# A nanobody against a Devosia carrier domain

A serine set between an aspartate and a leucine marks this site on a carrier domain-containing protein from unclassified Devosia. In carrier domains, the serine of this motif typically bears the phosphopantetheine arm. All structures and outcomes here were computed, not measured.

Target sequence: MTEAEARRLIVEALHQTARSFNNPVVSARLQAPDGDLELGELELDSLDLVEWSVEIEKRSGAALDTADLAAATRLSDVVKTVMAKAG

Starting nanobody: QVQLQESGGGLVQAGGSLRLSCAASGGERLVKTMAWFRQAPGKAREFAAGIQRRGGSADYEDSVKGRFTISRDNAKNTMYLQMNSLKPEDTAVYYCAAARFYIPTRDLLESLYTYWGKGTQVTVSS

Structure prediction before any mutation:
Amino acid sequence: MTEAEARRLIVEALHQTARSFNNPVVSARLQAPDGDLELGELELDSLDLVEWSVEIEKRSGAALDTADLAAATRLSDVVKTVMAKAG
Amino acid sequence: QVQLQESGGGLVQAGGSLRLSCAASGGERLVKTMAWFRQAPGKAREFAAGIQRRGGSADYEDSVKGRFTISRDNAKNTMYLQMNSLKPEDTAVYYCAAARFYIPTRDLLESLYTYWGKGTQVTVSS
């Protein structure tokens, strides 16, 4: 799986959590194919982390849990973790 | 990197009071939840109190509810724990912890808290 493919799956999974990203800076960075951001900018709660991890596993086969997501600082860190676990 | 610095620990007689502080720096505006955990001698570390950046309510472990009050000064990026009516069983190392995510329940997994202070000793003598 390429970095771009992993990122696409992760962002698709994020949108599946029913979170609305009303911040235009966040929205623009998620839409850009190589955009990155710090995960604190997403304003997620712990339920969102559970839902995100489930959707990532469904799309990629990578077995992430909420601790993996909580340990990540940036979206790009999540991409690297998914690539490592899916491969 | 978010850095957390605790202060305010010490020795106090039973029935006394202490106020703990935890100052956050180095990315502090991305911290969404802060909490105090404590570890008594020979025991596992446990949640004591937590507070989110948004919303008004704090969460407390049952054994401290009504005696401890957590508060947050967002302008100073500092969390406080006012500990009243202290008991010998409150003797522990108190750790400040922080997360980049909102954690709305008091049944909190330590693994959701990414940043930890070094801890401050609270000793309550009988």

Numbering is sequential along each chain, with no antibody scheme applied. Every substitution was in the nanobody, and each step was compared with the parent sequence, the best design up to that point.

## The CDR3 core and its flanks

The first step, Leu30→Ser + Arg100→Gly + Phe101→Tyr + Ser111→Ala, was predicted to be harmful. In the parent, Leu30 of CDR1 lay against the target's Glu38 and Gly40. In CDR3, Arg100 rested on target Thr73, Ser111 grazed Ala67 and Ala70, and Phe101 sat among Leu39, Leu44, Leu49 and Ala70. The variant could not be placed reliably, and no single substitution could be blamed.

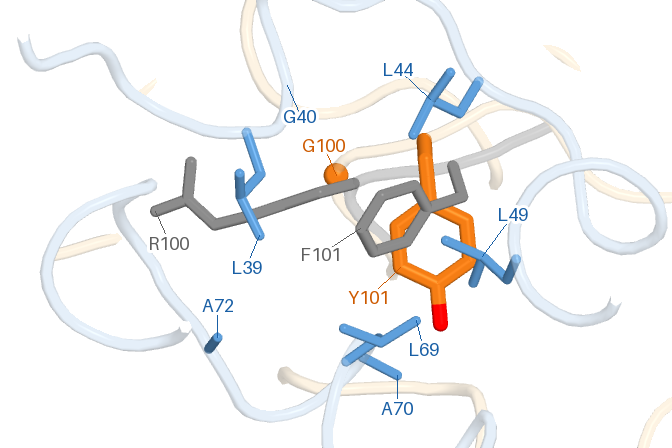
Phe101→Tyr and Arg100→Gly laid onto the parent's pose near Leu39, Leu44, Leu49 and Ala70, with old side chains gray, new ones orange and target residues blue. In every panel, a dashed line is a polar contact in that particular model; the description keeps to bonds found in a majority of the models.

With Tyr102→Asp + Leu112→Val, both in CDR3, predicted affinity was lower. Tyr102 had hydrogen-bonded to target Glu43, packed against Glu43 and Asp45, and paired its backbone with Leu44 and Ser46, while Leu112 had touched Thr66. No dependable pose emerged. An aspartate beside those acids might be repelled, though the shorter valine could also have mattered.

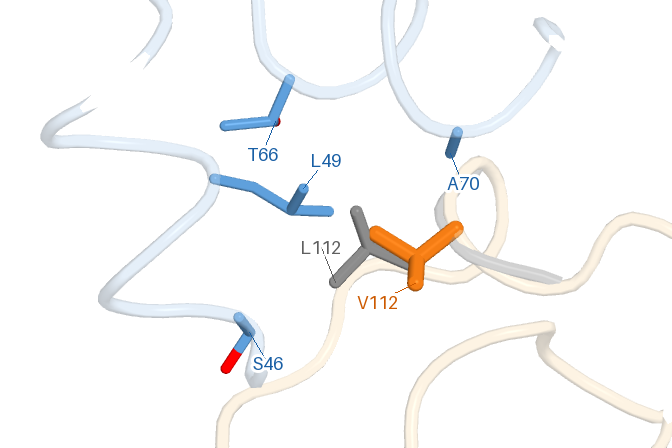
Leu112→Val laid onto the parent's pose near target Ser46, Leu49, Thr66 and Ala70.

Tyr102→Arg + Leu112→His was computed to be unfavorable too, and left the pose uncertain. Arginine offered a charge complementary to target Glu43 and Asp45, but the pair gave up an aromatic ring there and an aliphatic contact with Thr66. Opposite charge was apparently not enough in this combination.

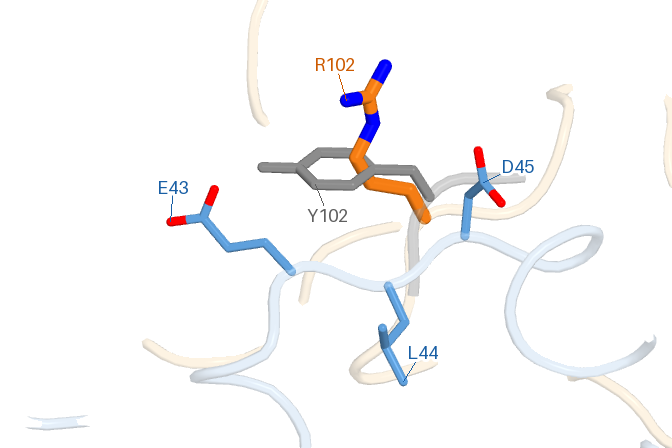
Tyr102→Arg beside target Glu43, Leu44 and Asp45.

## The edge around Gly40

Leu30→Ala in CDR1 was predicted to be harmless, and the parent was kept. Alanine only brushed target Glu38, where leucine had covered Glu38 and Gly40, and the nanobody's Leu112 lost touch with Thr66. Neither contact seemed to contribute much.

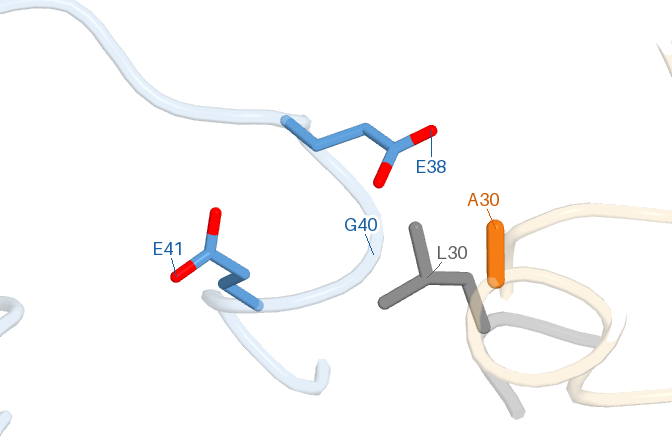
Leu30→Ala near target Glu38, Gly40 and Glu41.

Predicted affinity was higher with Arg100→Gln in CDR3, which became the parent sequence. Arginine had leaned on target Thr73, whereas glutamine packed against Leu39 and Gly40 and hydrogen-bonded to the Gly40 backbone. Glycine leaves its main chain accessible, and a neutral amide was plausibly a good partner for it.

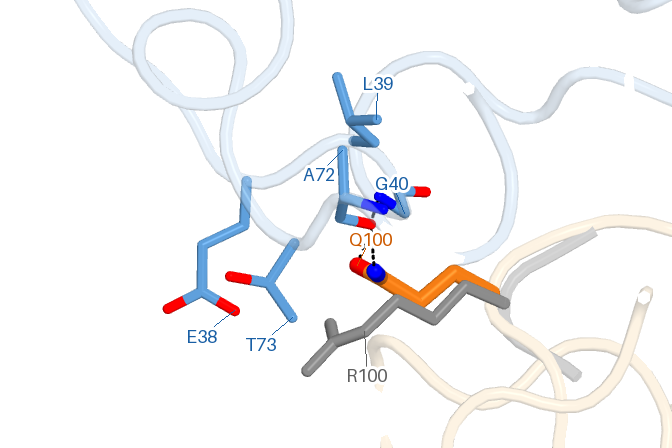
Arg100→Gln among target Glu38, Leu39, Gly40 and Thr73.

The next step, Lys32→Arg in CDR1, was predicted to be harmful. Lysine had packed on target Gly40 and, in the starting design, had also formed a salt bridge with Glu43. Arginine kept the charge but yielded no trustworthy pose, so its broader guanidinium group may have fitted poorly.

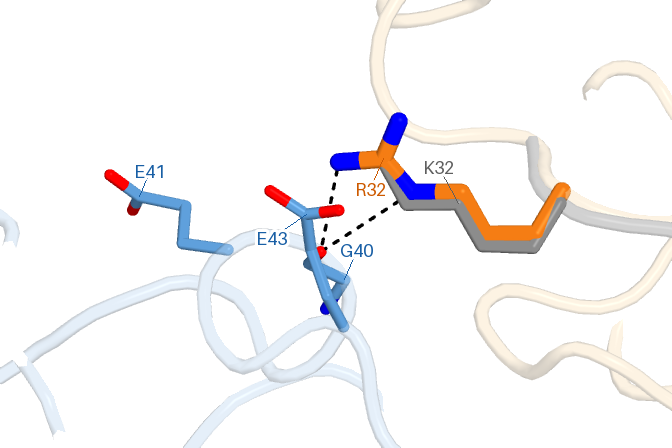
Lys32→Arg near target Gly40, Glu41 and Glu43.

Lys32→Thr + Phe101→His was computed to be strongly unfavorable, with no settled arrangement of the chains. Threonine removed the long cationic side chain over target Gly40, and histidine brought a polar ring to the patch of Leu39, Leu44 and Leu49. Either could have been responsible.

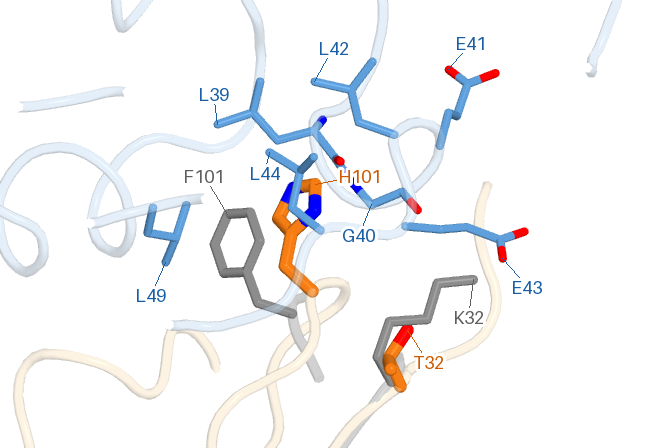
Phe101→His and Lys32→Thr laid onto the parent's pose near target Leu39, Gly40, Glu43, Leu44 and Leu49.

## Across the face, from Glu38 to Ala70

Leu112→Ile in CDR3 left predicted affinity about the same and was not retained. The contact shifted from target Thr66 to Ala70, suggesting that either aliphatic isomer could find something to rest on along this helix.

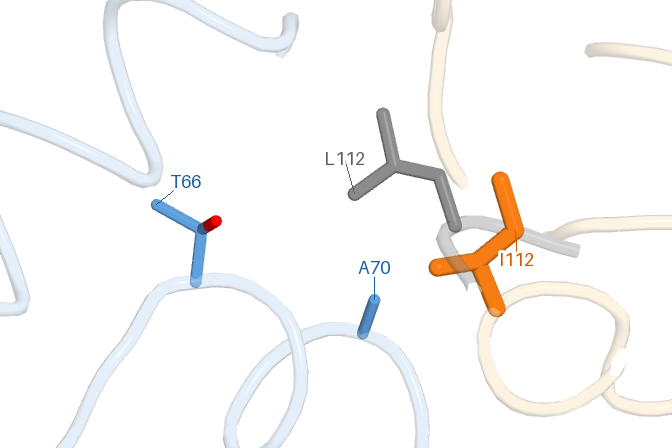
Leu112→Ile beside target Thr66 and Ala70.

Predicted affinity was far lower for Lys32→Val + Tyr102→Ser + Ser111→Leu + Thr114→Tyr. These replaced the lysine on target Gly40, the ring against Glu43 and Asp45, the small serine near Ala67, and a CDR3 threonine that had hydrogen-bonded to the Ala70 backbone. Without a credible pose, the loss of packing could not be separated from possible crowding by the larger residues.

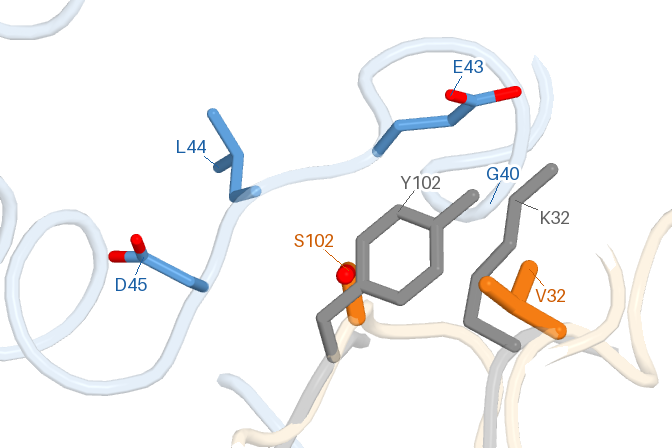
Tyr102→Ser and Lys32→Val near target Gly40, Glu43, Leu44 and Asp45.

Leu30→Lys in CDR1 was predicted to be very harmful, and the complex could not be modelled with confidence. A positive charge might have seemed suited to the target's Glu38 and Glu41, and alanine had suggested that leucine's packing was dispensable. The contacts did not explain the result.

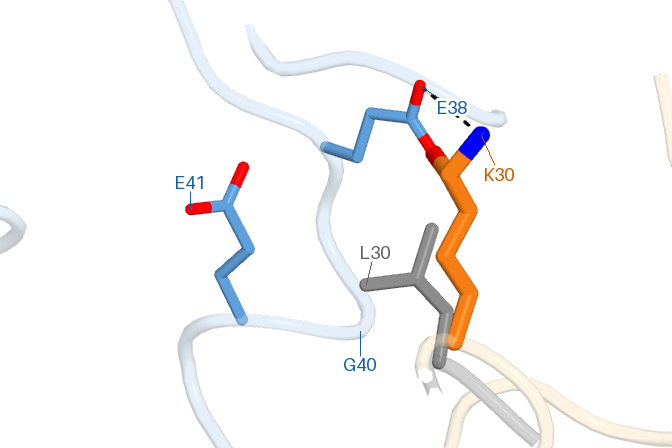
Leu30→Lys near target Glu38, Gly40 and Glu41.

In CDR3, Gln100→Leu + Tyr102→Arg was computed to be highly unfavorable and gave no reliable pose. Leucine could not reproduce glutamine's side-chain hydrogen bonding near target Gly40, and arginine again replaced the ring on Glu43 and Asp45. Their separate costs remained unknown.

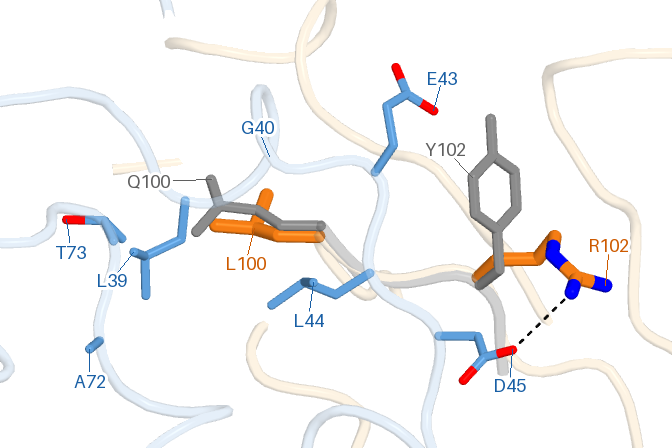
Tyr102→Arg and Gln100→Leu near target Leu39, Gly40, Glu43 and Asp45.

With Phe101→Tyr alone, predicted affinity was much lower. Phenylalanine had nestled among target Leu39, Leu44, Leu49 and Ala70, and adding just a hydroxyl left the placement unresolved. This nonpolar pocket probably offered the oxygen too little room or no partner to replace water.

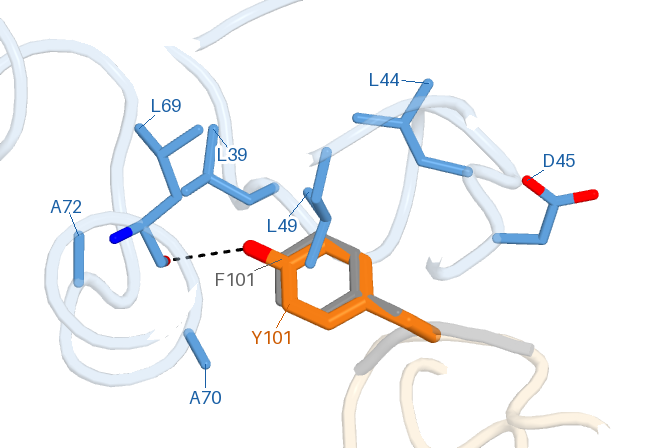
Phe101→Tyr among target Leu39, Leu44, Leu49 and Ala70.

## Ser46 and the Thr66–Ala70 helix

The CDR3 pair Pro104→Thr + Thr114→Ala was predicted to be very helpful and was carried forward. Proline had only skimmed target Ser46, but threonine hydrogen-bonded to it through both backbone and side chain, having the amide hydrogen and hydroxyl that proline lacks. Meanwhile, Ala114 gave up the hydrogen bond to the Ala70 backbone, and the nanobody's Gln100 stopped packing on Leu39. The Ser46 bonds were the likelier source of the gain, but neither substitution was tested alone.

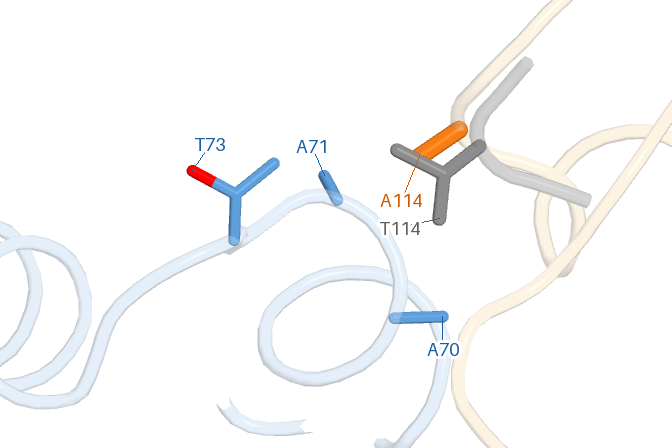
Thr114→Ala near target Ala70, Ala71 and Thr73.

Ala99→Ser + Glu110→Met + Ser111→Glu + Tyr113→Phe, all in CDR3, was computed to be favorable and became the parent sequence. The longer Glu111 packed on target Ala67, which serine had scarcely reached. Positions 99, 110 and 113 made no persistent target contact before or after, yet they could have shaped the loop, so the credit belonged to the set.

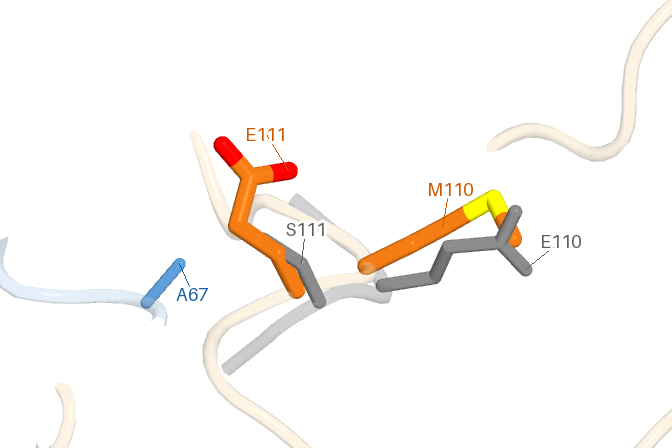
Ser111→Glu and Glu110→Met with target Ala67.

Leu30→Ser + Phe101→Met + Glu111→Ile + Leu112→Phe made predicted affinity far lower, and no convincing pose remained. The parent's contacts with target Glu38 and Gly40, the leucine pocket, Ala67, and Thr66 and Ala70 were all put at risk. Exchanging the rigid ring at 101 for a flexible methionine was a plausible cause, though not an isolated one.

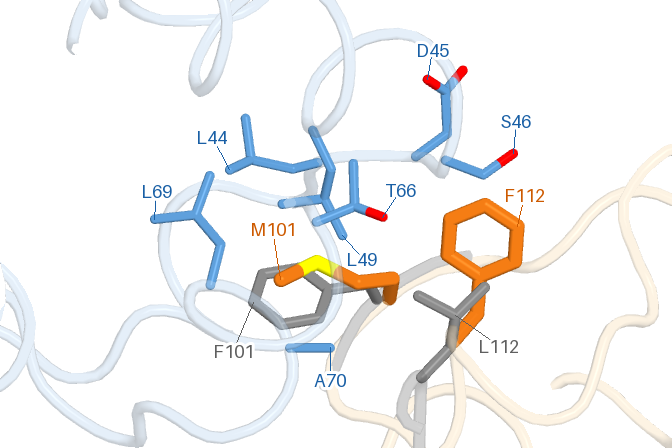
Phe101→Met and Leu112→Phe near target Leu44, Leu49, Thr66 and Ala70.

## CDR2 and the outer face of CDR3

Gly55→Ser + Ala58→Thr in CDR2 was computed to be neutral, so the parent stayed. Neither position made lasting contact with the target in either form. Elsewhere, the nanobody's Thr104 lost its side-chain hydrogen bond to Ser46 and Leu112 left Thr66, at no evident cost.

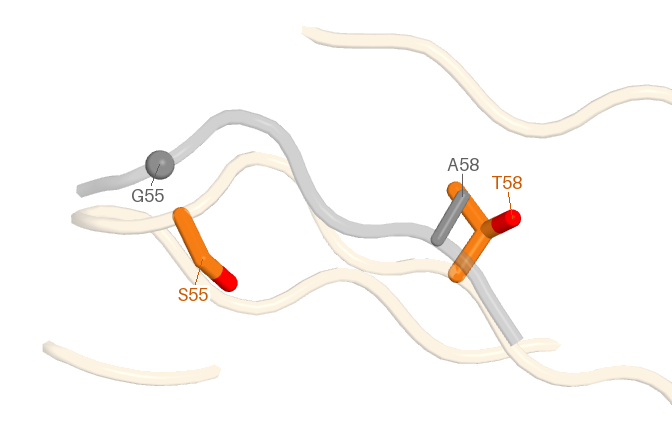
Gly55→Ser and Ala58→Thr, with no target residue close enough to draw.

Predicted affinity was essentially unchanged by Gly55→Ser + Leu109→Gln, which was also set aside. These CDR2 and CDR3 positions stayed clear of the target, presumably leaving room for polar groups. The nanobody's Lys32 gained a hydrogen bond to the Gly40 backbone without apparent benefit.

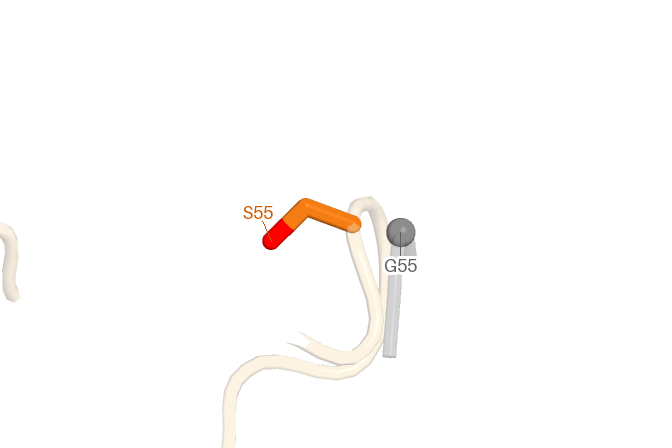
Gly55→Ser, with no target residue within drawing range.

Thr105→Asn + Leu109→Gln in CDR3 was predicted to be harmless and did not displace the parent. Threonine's faint contact with target Ser46 disappeared, and position 109 again had no steady partner.

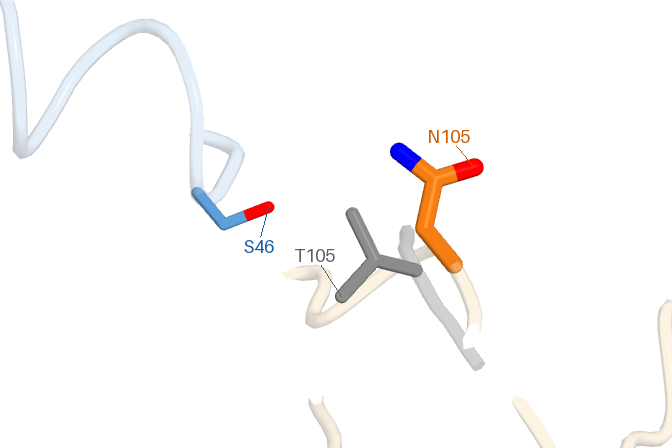
Thr105→Asn near target Ser46.

## The whole interface

The best design carried Ala99→Ser + Arg100→Gln + Pro104→Thr + Glu110→Met + Ser111→Glu + Tyr113→Phe + Thr114→Ala. Its predicted affinity was far higher than that of the start, and its modelled interface was moderately confident.

Final nanobody: QVQLQESGGGLVQAGGSLRLSCAASGGERLVKTMAWFRQAPGKAREFAAGIQRRGGSADYEDSVKGRFTISRDNAKNTMYLQMNSLKPEDTAVYYCAASQFYITTRDLLMELFAYWGKGTQVTVSS

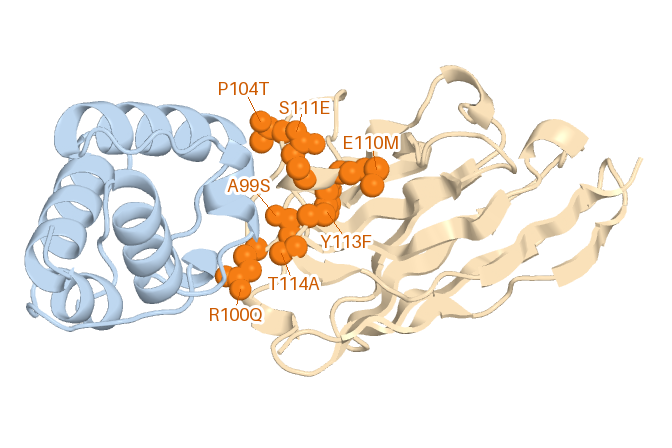
The final complex, with the target pale blue, the nanobody pale orange and side chains that differed from the start as orange spheres.

The predictions favored a CDR3 built around Phe101, an unadorned aromatic ring in the pocket of target Leu39, Leu44, Leu49 and Ala70. Beside it, Tyr102 lay on Glu43 and Asp45 and paired its backbone with Leu44 and Ser46; every variant replacing it fared worse, though all carried other substitutions. The polar edges suited neutral hydrogen-bonding side chains: Gln100 for Glu38 and the Leu39–Gly40 backbone, and probably Thr104 for Ser46.

Around this core, the predictions favored keeping the nanobody's Lys32 by target Gly40 and Glu43, with leucine or alanine at 30. Glu111 and an aliphatic residue at 112 covered the Thr66–Ala70 helix, and Tyr115 rested on Thr73, while positions 55, 58, 105 and 109 accepted the polar residues tried. The changes to avoid were a hydroxyl on the ring at 101, arginine at 32 and lysine at 30. Despite the target's acidity, no step that added positive charge raised predicted affinity.